Mutating an antibody against a Trm112 family protein

The target was a Trm112 family protein from a Planctomycetales bacterium.

Target sequence: MVNIADELLLRLQCPVTRQPLLNAKPHVLDRANDLINERKLTNRSGETVEDGLEHGLIDQAGLWLYAIRDGIVCLLADEAIALNHIGIQQDEAKE

Starting antibody Fv, numbered sequentially along each chain: VH: EVQLVESGGGLVQPGGSLRLSCAASGFTSSSGGMHWVRQAPGKGLEWVAYINTFLGWIYYADSVKGRFTISADTSKNTAYLQMNSLRAEDTAVYYCARFAYTDTPAFLAYWGQGTLVTVSS VL: DIQMTQSPSSLSASVGDRVTITCRASQSISNWLAWYQQKPGKAPKLLIYSADTLQSGVPSRFSGSRSGTDFTLTISSLQPEDFATYYCQQNYLPRLTFGQGTKVEIK

Co-folded model of the target and the binder:
């Protein structure tokens, strides 16, 4: 799996925030994939995200996650995943 | 209810060090991150640092980069600001602040009471 | 970094006056702007987020607007409790920046 090179990211904008995009760290993808596996993650259109993320891009404000699948990034506002929803968690480490 | 409480302020000589703590309670998640914002006496607000351990992000204002270190202990819902090589211009009330858990853009809705740091010979 | 140029730095006004404070961003920030009120010895209080949305519990005499990179906070009829310092702040990028502040004083 190959992150998008920083030079190429300069040509991309978040369709929602109009901000530059960054490669998502592996921990963010793991968290999103846990929620996808539990069928608890929806996109901006209200659709359940059913396929796991191999890579992803996030906006500079840290609000929106976009999937990269088969080396293709889908920068559609309706398919954006809210990072605040991924970040809202029960405390798993303290049981 | 949600609460942020700063501690660790005090009087220190130039070149000295202090460690500030910001304890958070009443939040459902530690993944929202934490900002430090300071205000020198009679002056405006100045953003200092941001940590978000969930995103893996750490940012510093240029005025403190290399001297201050922000960190967090998510098991304690606590962020820290280690301040080294303190200067007179670092004298300020230091606030911690974080954003609301909503679908809306992240804005600093929650603030602590502030802790005073005085750097004086 | 995004510079936030706030004006005026201070103003004097009477109860009942309409007060307008402006803030200009050095680049496009869309609607990623907040307004804060701060009274002496207190932490700032969020008034307006997303340029024009009132935070819960904020009186309707406060309003915000955007025109390109110019943002305006308006108090339609100033009340005694509104004498304070006001700050704009961009949250477009993770490195936040504040305007210099506007002190609203009794005339």
């Amino acid at each position: 799996m190959v992150n998008i090179a920083d030079e190429l990211l300069l040509r991309l904008q978040c369709p929602v925030t109009r901000q530059p995009l960054l490669n998502a760290k592996p921990h963010v993808l793991d968290r999103a994939n846990d929620l996808i596996n539990e069928r608890k993650l929806t996109n901006r259109s209200g659709e359940t995200v059913e396929d796991g993320l191999e890579h992803g891009l996030i906006d500079q404000a840290g609000l929106w996650l976009y999937a990269i699948r088969d080396g293709i990034v889908c920068l559609l506002a309706d398919e954006a995943i809210a990072l605040n929803h991924i970040g809202i968690q029960q405390d798993e480490a303290k049981e | 209810e949600v609460q942020l409480v700063e501690s660790g302020g005090g009087l220190v000589q130039p070149g000295g060090s202090l460690r500030l703590s910001c304890a958070a309670s009443g939040f459902t998640s530690s993944s929202g991150g934490m900002h430090w914002v300071r205000q020198a006496p009679g002056k405006g607000l100045e953003w200092v640092a941001y940590i978000n351990t969930f995103l893996g992000w750490i940012y510093y204002a240029d005025s403190v980069k290399g001297r201050f270190t922000i960190s967090a202990d998510t098991s304690k819902n606590t962020a820290y600001l280690q301040m080294n090589s303190l200067r007179a211009e670092d004298t300020a009330v230091y606030y911690c602040a974080r954003f609301a858990y909503t679908d809306t853009p992240a804005f600093l809705a929650y603030w602590g009471q502030g802790t005073l740091v005085t750097v004086s010979s | 970094d995004i510079q936030m140029t706030q004006s005026p730095s201070s103003l004097s006004a009477s109860v009942g006056d309409r007060v307008t404070i402006t803030c200009r961003a050095s680049q496009s920030i869309s609607n990623w702007l907040a307004w804060y009120q701060q009274k002496p010895g207190k932490a700032p209080k969020l008034l307006i987020y997303s340029a024009d949305t009132l935070q819960s519990g904020v009186p309707s005499r406060f309003s915000g607007s955007r025109s390109g990179t110019d943002f305006t906070l308006t108090i339609s009829s100033l009340q005694p409790e509104d004498f304070a310092t006001y700050y704009c702040q961009q949250n477009y990028l993770p490195r936040l920046t504040f305007g210099q502040g506007t002190k609203v004083e009794i005339k």

Every structure and outcome described here was computed, and none was measured.

The first mutant changed W to Y at light-chain position 32, in CDR-L1, and its predicted binding was weaker. The tryptophan had rested against target T17. Tyrosine keeps an aromatic face but offers less surface, though its placement was too uncertain to show whether that mattered. The starting design remained the incumbent, the best so far and the parent of the next mutant.

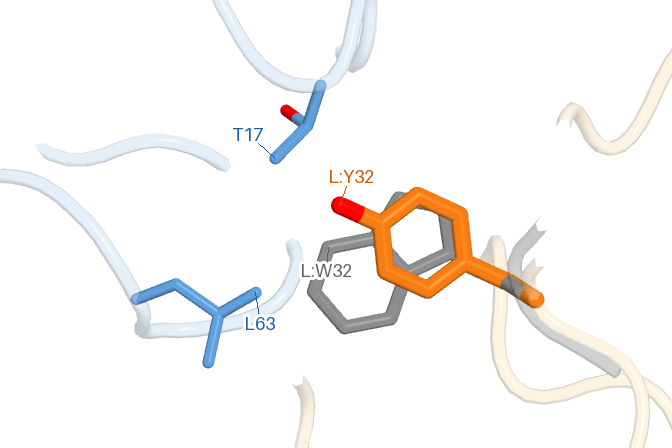
W to Y at light-chain position 32 beside target T17 and L63, with the old side chain gray, the new one orange and target residues blue. Dashes in these pictures mark polar contacts in a single prediction; the discussion ignores those that don't recur across predictions.

The second mutant combined F to Y at heavy-chain position 54 (CDR-H2) with Y to F at light-chain position 92 (CDR-L3). The pair was predicted to be harmful. Heavy-chain F54 had lain against target H27, I86 and G87, while light-chain Y92 had held target Q19 through packing and a backbone hydrogen bond. One ring gained a hydroxyl and the other lost one, but neither could be placed reliably, so the cause stayed open.

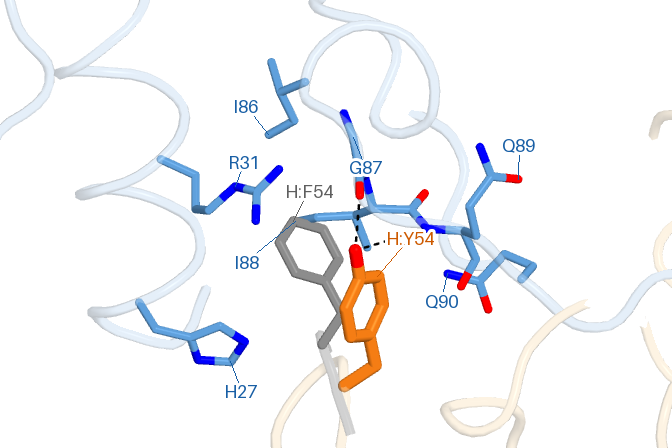
F to Y at heavy-chain position 54, with target H27, R31 and I86 through Q90.

Next, N to E at light-chain position 91 accompanied Y to F at light-chain position 92, and predicted binding weakened. In the incumbent, N91 had only grazed target Q19, the residue its neighbor Y92 held. Glutamate brought a negative charge to this part of CDR-L3, with unresolved contacts. This mutant shared the loss of the Y92 hydroxyl with the previous one, making it a suspect, although neither isolated it.

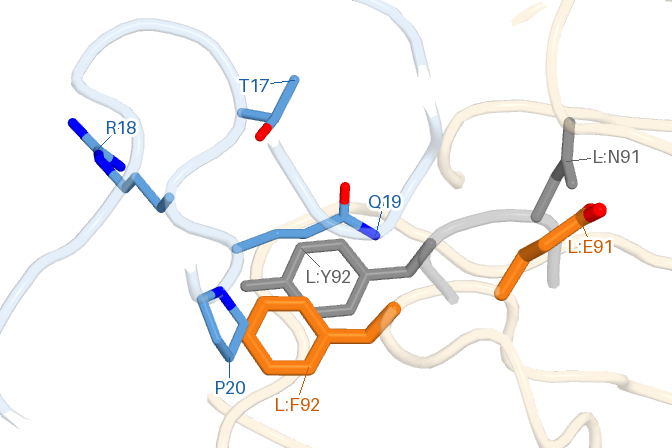
N to E at light-chain position 91 and Y to F at 92, with target T17 through P20.

Changing W to G at light-chain position 32 was predicted to be harmful. Glycine leaves no side chain to cover target T17 and makes a loop more flexible. Either effect could have contributed, but the model offered no dependable arrangement to inspect.

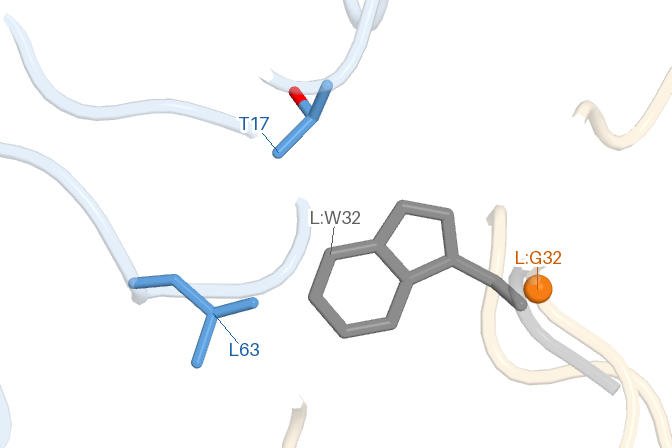
W to G at light-chain position 32, overlaid on the earlier pose beside target T17 and L63.

Two heavy-chain mutations followed, T to S at position 28 (CDR-H1) and Y to V at position 101 (CDR-H3). Predicted binding was weaker. Both made a side chain smaller, but neither original residue had touched the target consistently and the replacements were poorly defined, so contacts did not explain the result.

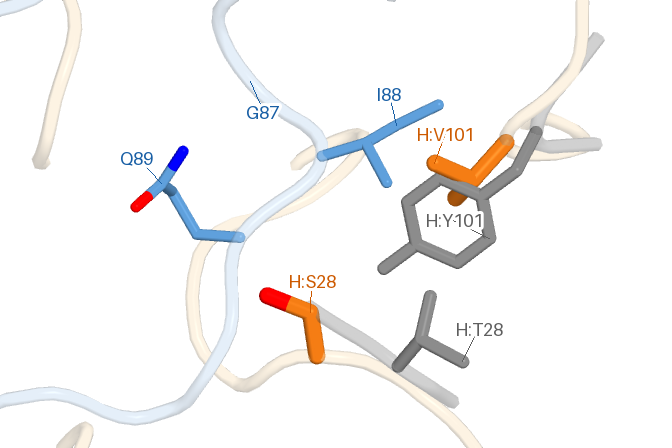
Y to V at heavy-chain position 101 and T to S at 28, overlaid on the earlier pose near target G87, I88 and Q89.

Pairing L to M at heavy-chain position 55 (CDR-H2) with F to L at heavy-chain position 99 (CDR-H3) gave weaker predicted binding. L55 had leaned on target L83, whereas F99 had no lasting target contact. The new contacts were uncertain. Flexible methionine may have fitted less snugly than branched leucine, or the phenylalanine ring may have supported the antibody's own loops.

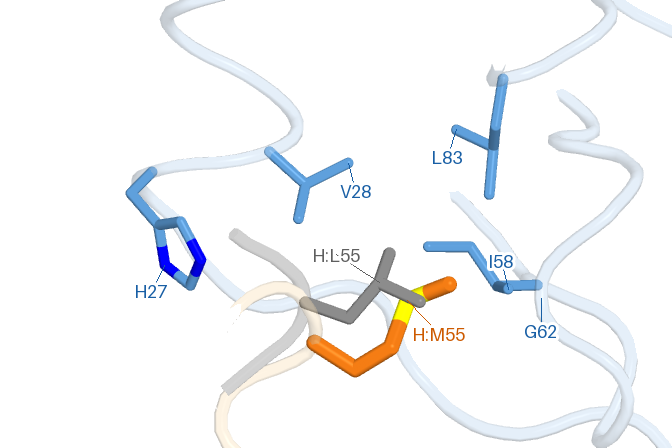
L to M at heavy-chain position 55, with target H27, V28, I58, G62 and L83.

The seventh mutant carried N to Q at heavy-chain position 52 (CDR-H2), T to D at heavy-chain position 104 (CDR-H3) and W to S at light-chain position 32. Together they were predicted to be harmful. Of the original residues, only W32 had steadily met the target, at T17. Small serine would plausibly cover less of that spot, but no trustworthy structure emerged to test the idea.

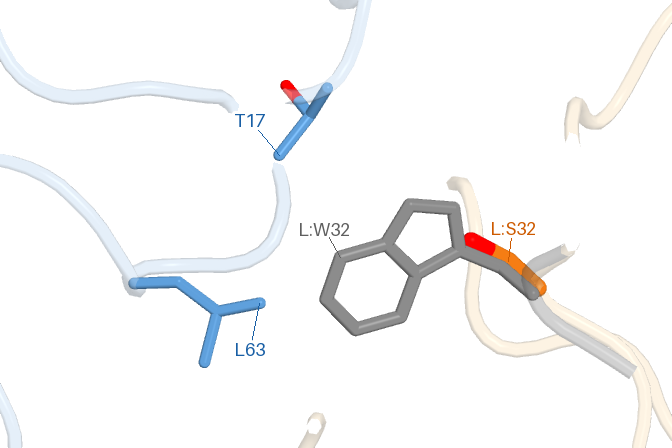
W to S at light-chain position 32, overlaid on the earlier pose beside target T17 and L63.

The eighth changed S to F at light-chain position 30 and W to H at light-chain position 32. Predicted binding was stronger, and this mutant became the incumbent. Where S30 had lacked a regular partner, F30 lay against target R18, whose long side chain and flat charged tip suit an aromatic ring. H32 kept the packing on target T17, hydrogen-bonded to its backbone and also reached target Q19. Histidine's compact ring may present a polar group at a distance that tryptophan, tyrosine and serine could not match, though the two mutations' contributions could not be separated.

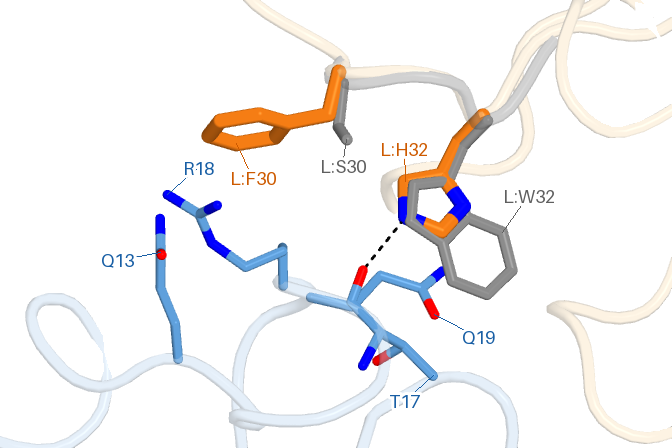
W to H at light-chain position 32 and S to F at 30, with the old antibody overlaid on the new pose beside target Q13, T17, R18 and Q19.

On that background came F to G at heavy-chain position 54, Y to I at heavy-chain position 101 and P to D at light-chain position 94 (CDR-L3). Predicted binding was far weaker. In the new incumbent, F54 had made a backbone hydrogen bond to target H27 and nestled against target H27, V28 and I88. Y101 had met target L63 and Q89, and P94 target Q60. Losing two aromatic rings was a plausible cost, although the replacements could not be located with confidence.

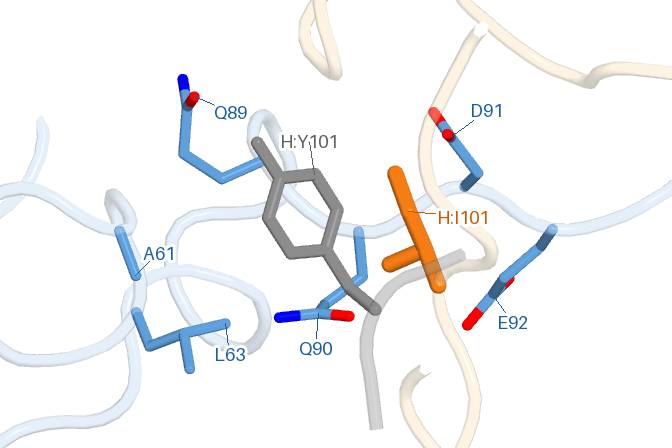
Y to I at heavy-chain position 101, overlaid on the earlier pose with target A61, L63 and Q89 through E92.

Another mutant joined G to L at heavy-chain position 26 (CDR-H1), Y to S at heavy-chain position 59 (CDR-H2) and F to L at light-chain position 30. The set was predicted to be very harmful. G26 had shared a backbone-to-backbone hydrogen bond with target K94, Y59 had brushed target L22, and F30 had covered target R18. The new geometry was unclear, but leucine lacks both glycine's backbone freedom and phenylalanine's flat face, and either loss might have mattered.

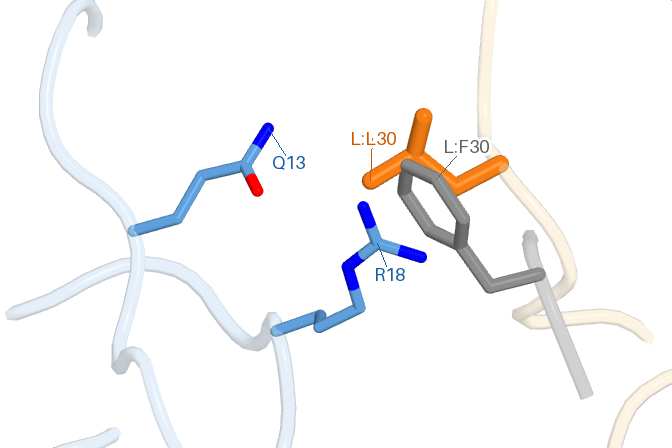
F to L at light-chain position 30, with target Q13 and R18.

On its own, F to I at heavy-chain position 54 made predicted binding far weaker. Phenylalanine had sat against target H27, V28 and I88, whereas isoleucine found no well-defined place. Hydrophobicity alone was evidently insufficient. Isoleucine branches close to the backbone, which might have disturbed the backbone hydrogen bond to target H27.

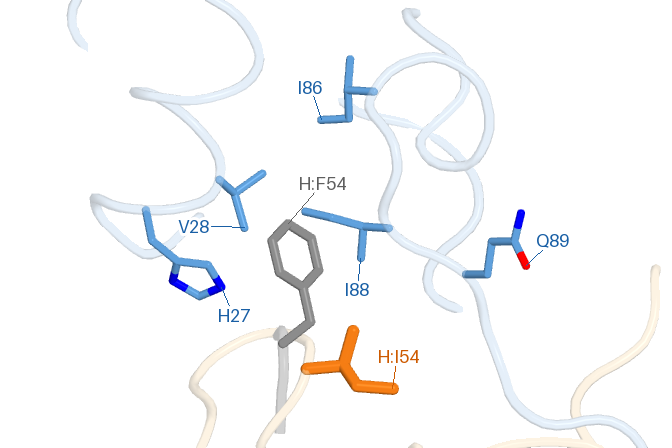
F to I at heavy-chain position 54, with target H27, V28, I86, I88 and Q89.

The twelfth mutant brought L to K at heavy-chain position 55, R to M at heavy-chain position 98 (CDR-H3) and L to M at light-chain position 93 (CDR-L3). It was predicted to bind much more weakly. L55 had skimmed a patch including target K25, V28, I58 and L83, and L93 had rested on target P20, while R98 had no stable target partner. Lysine's charge could be unwelcome among hydrophobic residues and near another lysine, but the mutant's contacts were too uncertain to confirm this.

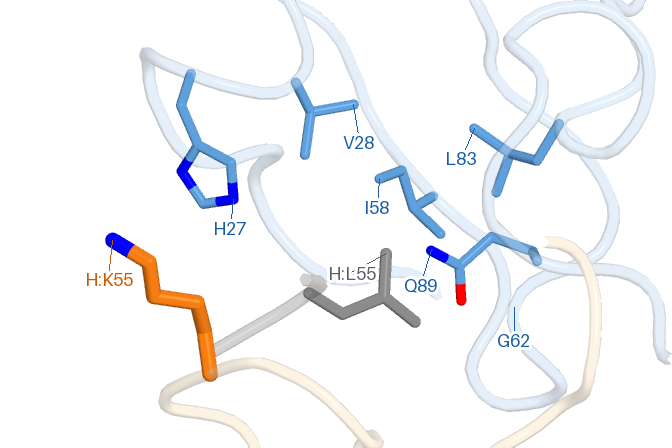
L to K at heavy-chain position 55, overlaid on the earlier pose with target H27, V28, I58 and L83.

On its own, P to N at light-chain position 94 was predicted to be helpful, and it joined F30 and H32 in the incumbent. Proline had simply pressed against target Q60. Asparagine formed hydrogen bonds with it, involving the backbone and side chain of each residue. Proline has neither a backbone NH nor a polar side chain, so the gain probably came from giving this glutamine a polar partner.

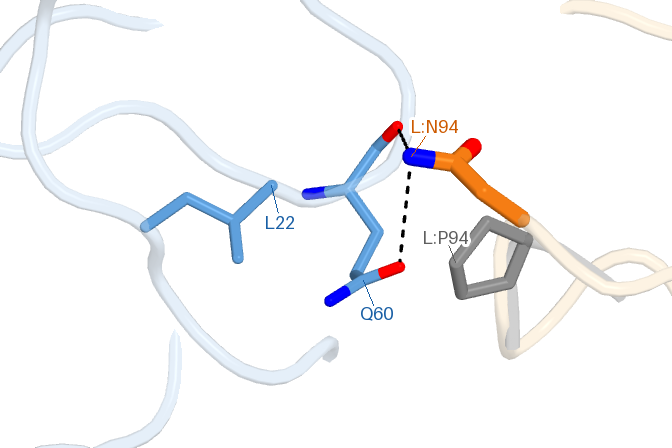
P to N at light-chain position 94, with target L22 and Q60.

Then came T to Y at heavy-chain position 28 and F to L at heavy-chain position 54. Predicted binding was about the same, so the incumbent stayed. T28 had lightly touched target Q90, D91 and E92, while Y28 bonded backbone to backbone with target E92 and lay against target A93 and K94. L54 kept the backbone hydrogen bond to target H27 and traded packing on target V28 for I88. Heavy-chain V2, G26 and Y101 also gained contacts, without net benefit. Leucine, branching farther out than isoleucine, may have been tolerated, or Y28 may have offset a loss.

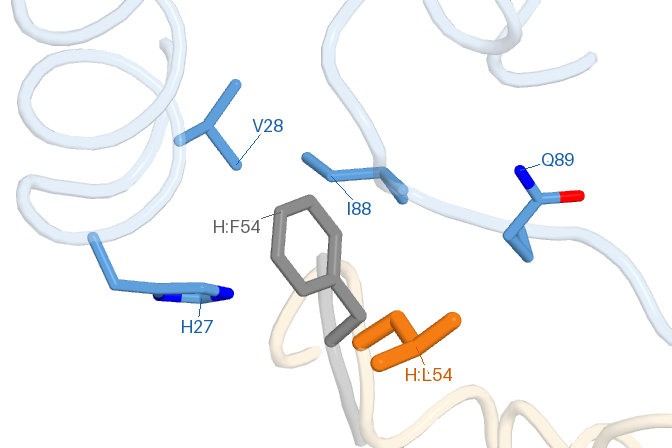
F to L at heavy-chain position 54, with target H27, V28, I88 and Q89.

The next mutant made three heavy-chain mutations: S to N at position 31 (CDR-H1), and D to S at position 103 and P to S at position 105 (both CDR-H3). Predicted binding was stronger, and all three were kept. D103 had only grazed target N84, but S103 made a backbone hydrogen bond to target W64. Position 31 exchanged faint contact with target I88 for faint contact with target G87 and Q89, and position 105 still just reached target L63. Elsewhere, heavy-chain T28 gained a hydrogen bond to target D91, and heavy-chain A100 and Y101 settled against target A93 and Q90, respectively. Removing a charge and a rigid proline may have let CDR-H3 fit better, though no single mutation could be credited.

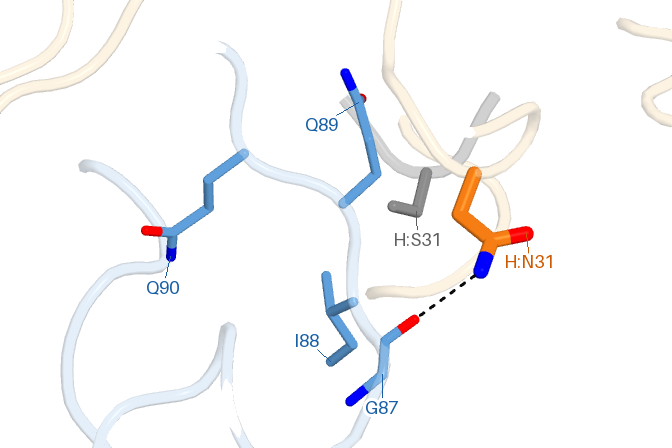
S to N at heavy-chain position 31, with target G87 through Q90.

That mutant was the best overall, with a confidently modelled interface and far stronger predicted binding than the start. It carried heavy-chain N31, S103 and S105 and light-chain F30, H32 and N94.

Final design: VH: EVQLVESGGGLVQPGGSLRLSCAASGFTSSNGGMHWVRQAPGKGLEWVAYINTFLGWIYYADSVKGRFTISADTSKNTAYLQMNSLRAEDTAVYYCARFAYTSTSAFLAYWGQGTLVTVSS VL: DIQMTQSPSSLSASVGDRVTITCRASQSIFNHLAWYQQKPGKAPKLLIYSADTLQSGVPSRFSGSRSGTDFTLTISSLQPEDFATYYCQQNYLNRLTFGQGTKVEIK

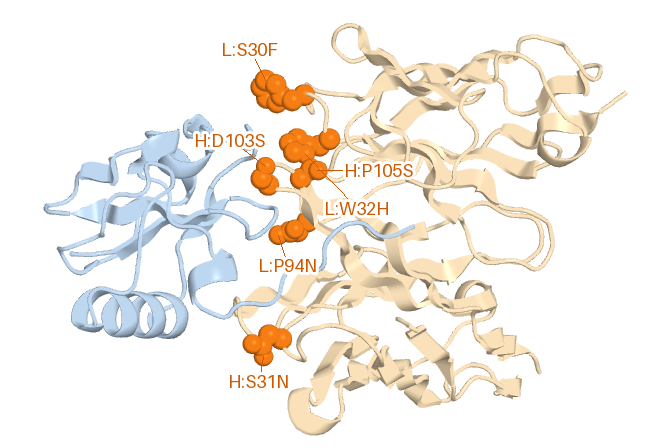
The whole final complex, with the target pale blue, the antibody pale orange and side chains that differ from the start as orange spheres.

In the light chain, the predictions favored rings and hydrogen-bonding groups along target T17 through P20: an aromatic at 30, histidine at 32, and the original N91, Y92 and L93. At light-chain position 94, they favored a neutral amide facing target Q60.

In the heavy chain, they favored keeping W57 against target L22, I58 and Q60 through G62, and F54 with its backbone bond to target H27. Small, uncharged residues at 103 and 105 were favored as a set with N31. Target D91 was a hub, making a salt bridge with heavy-chain R98, hydrogen bonds with heavy-chain T28 and the Y101 backbone, and packing contacts with heavy-chain F27 and Y110. Farther along, heavy-chain A100 and F107 covered target A93, and light-chain S56 hydrogen-bonded to target E95.

The clearest choices to avoid, by prediction, were isoleucine at heavy-chain position 54 and tyrosine or glycine at light-chain position 32. Charges at heavy-chain position 55 or light-chain positions 91 and 94, and replacements of heavy-chain Y101 or light-chain Y92, were also disfavored, but were tested only alongside other mutations.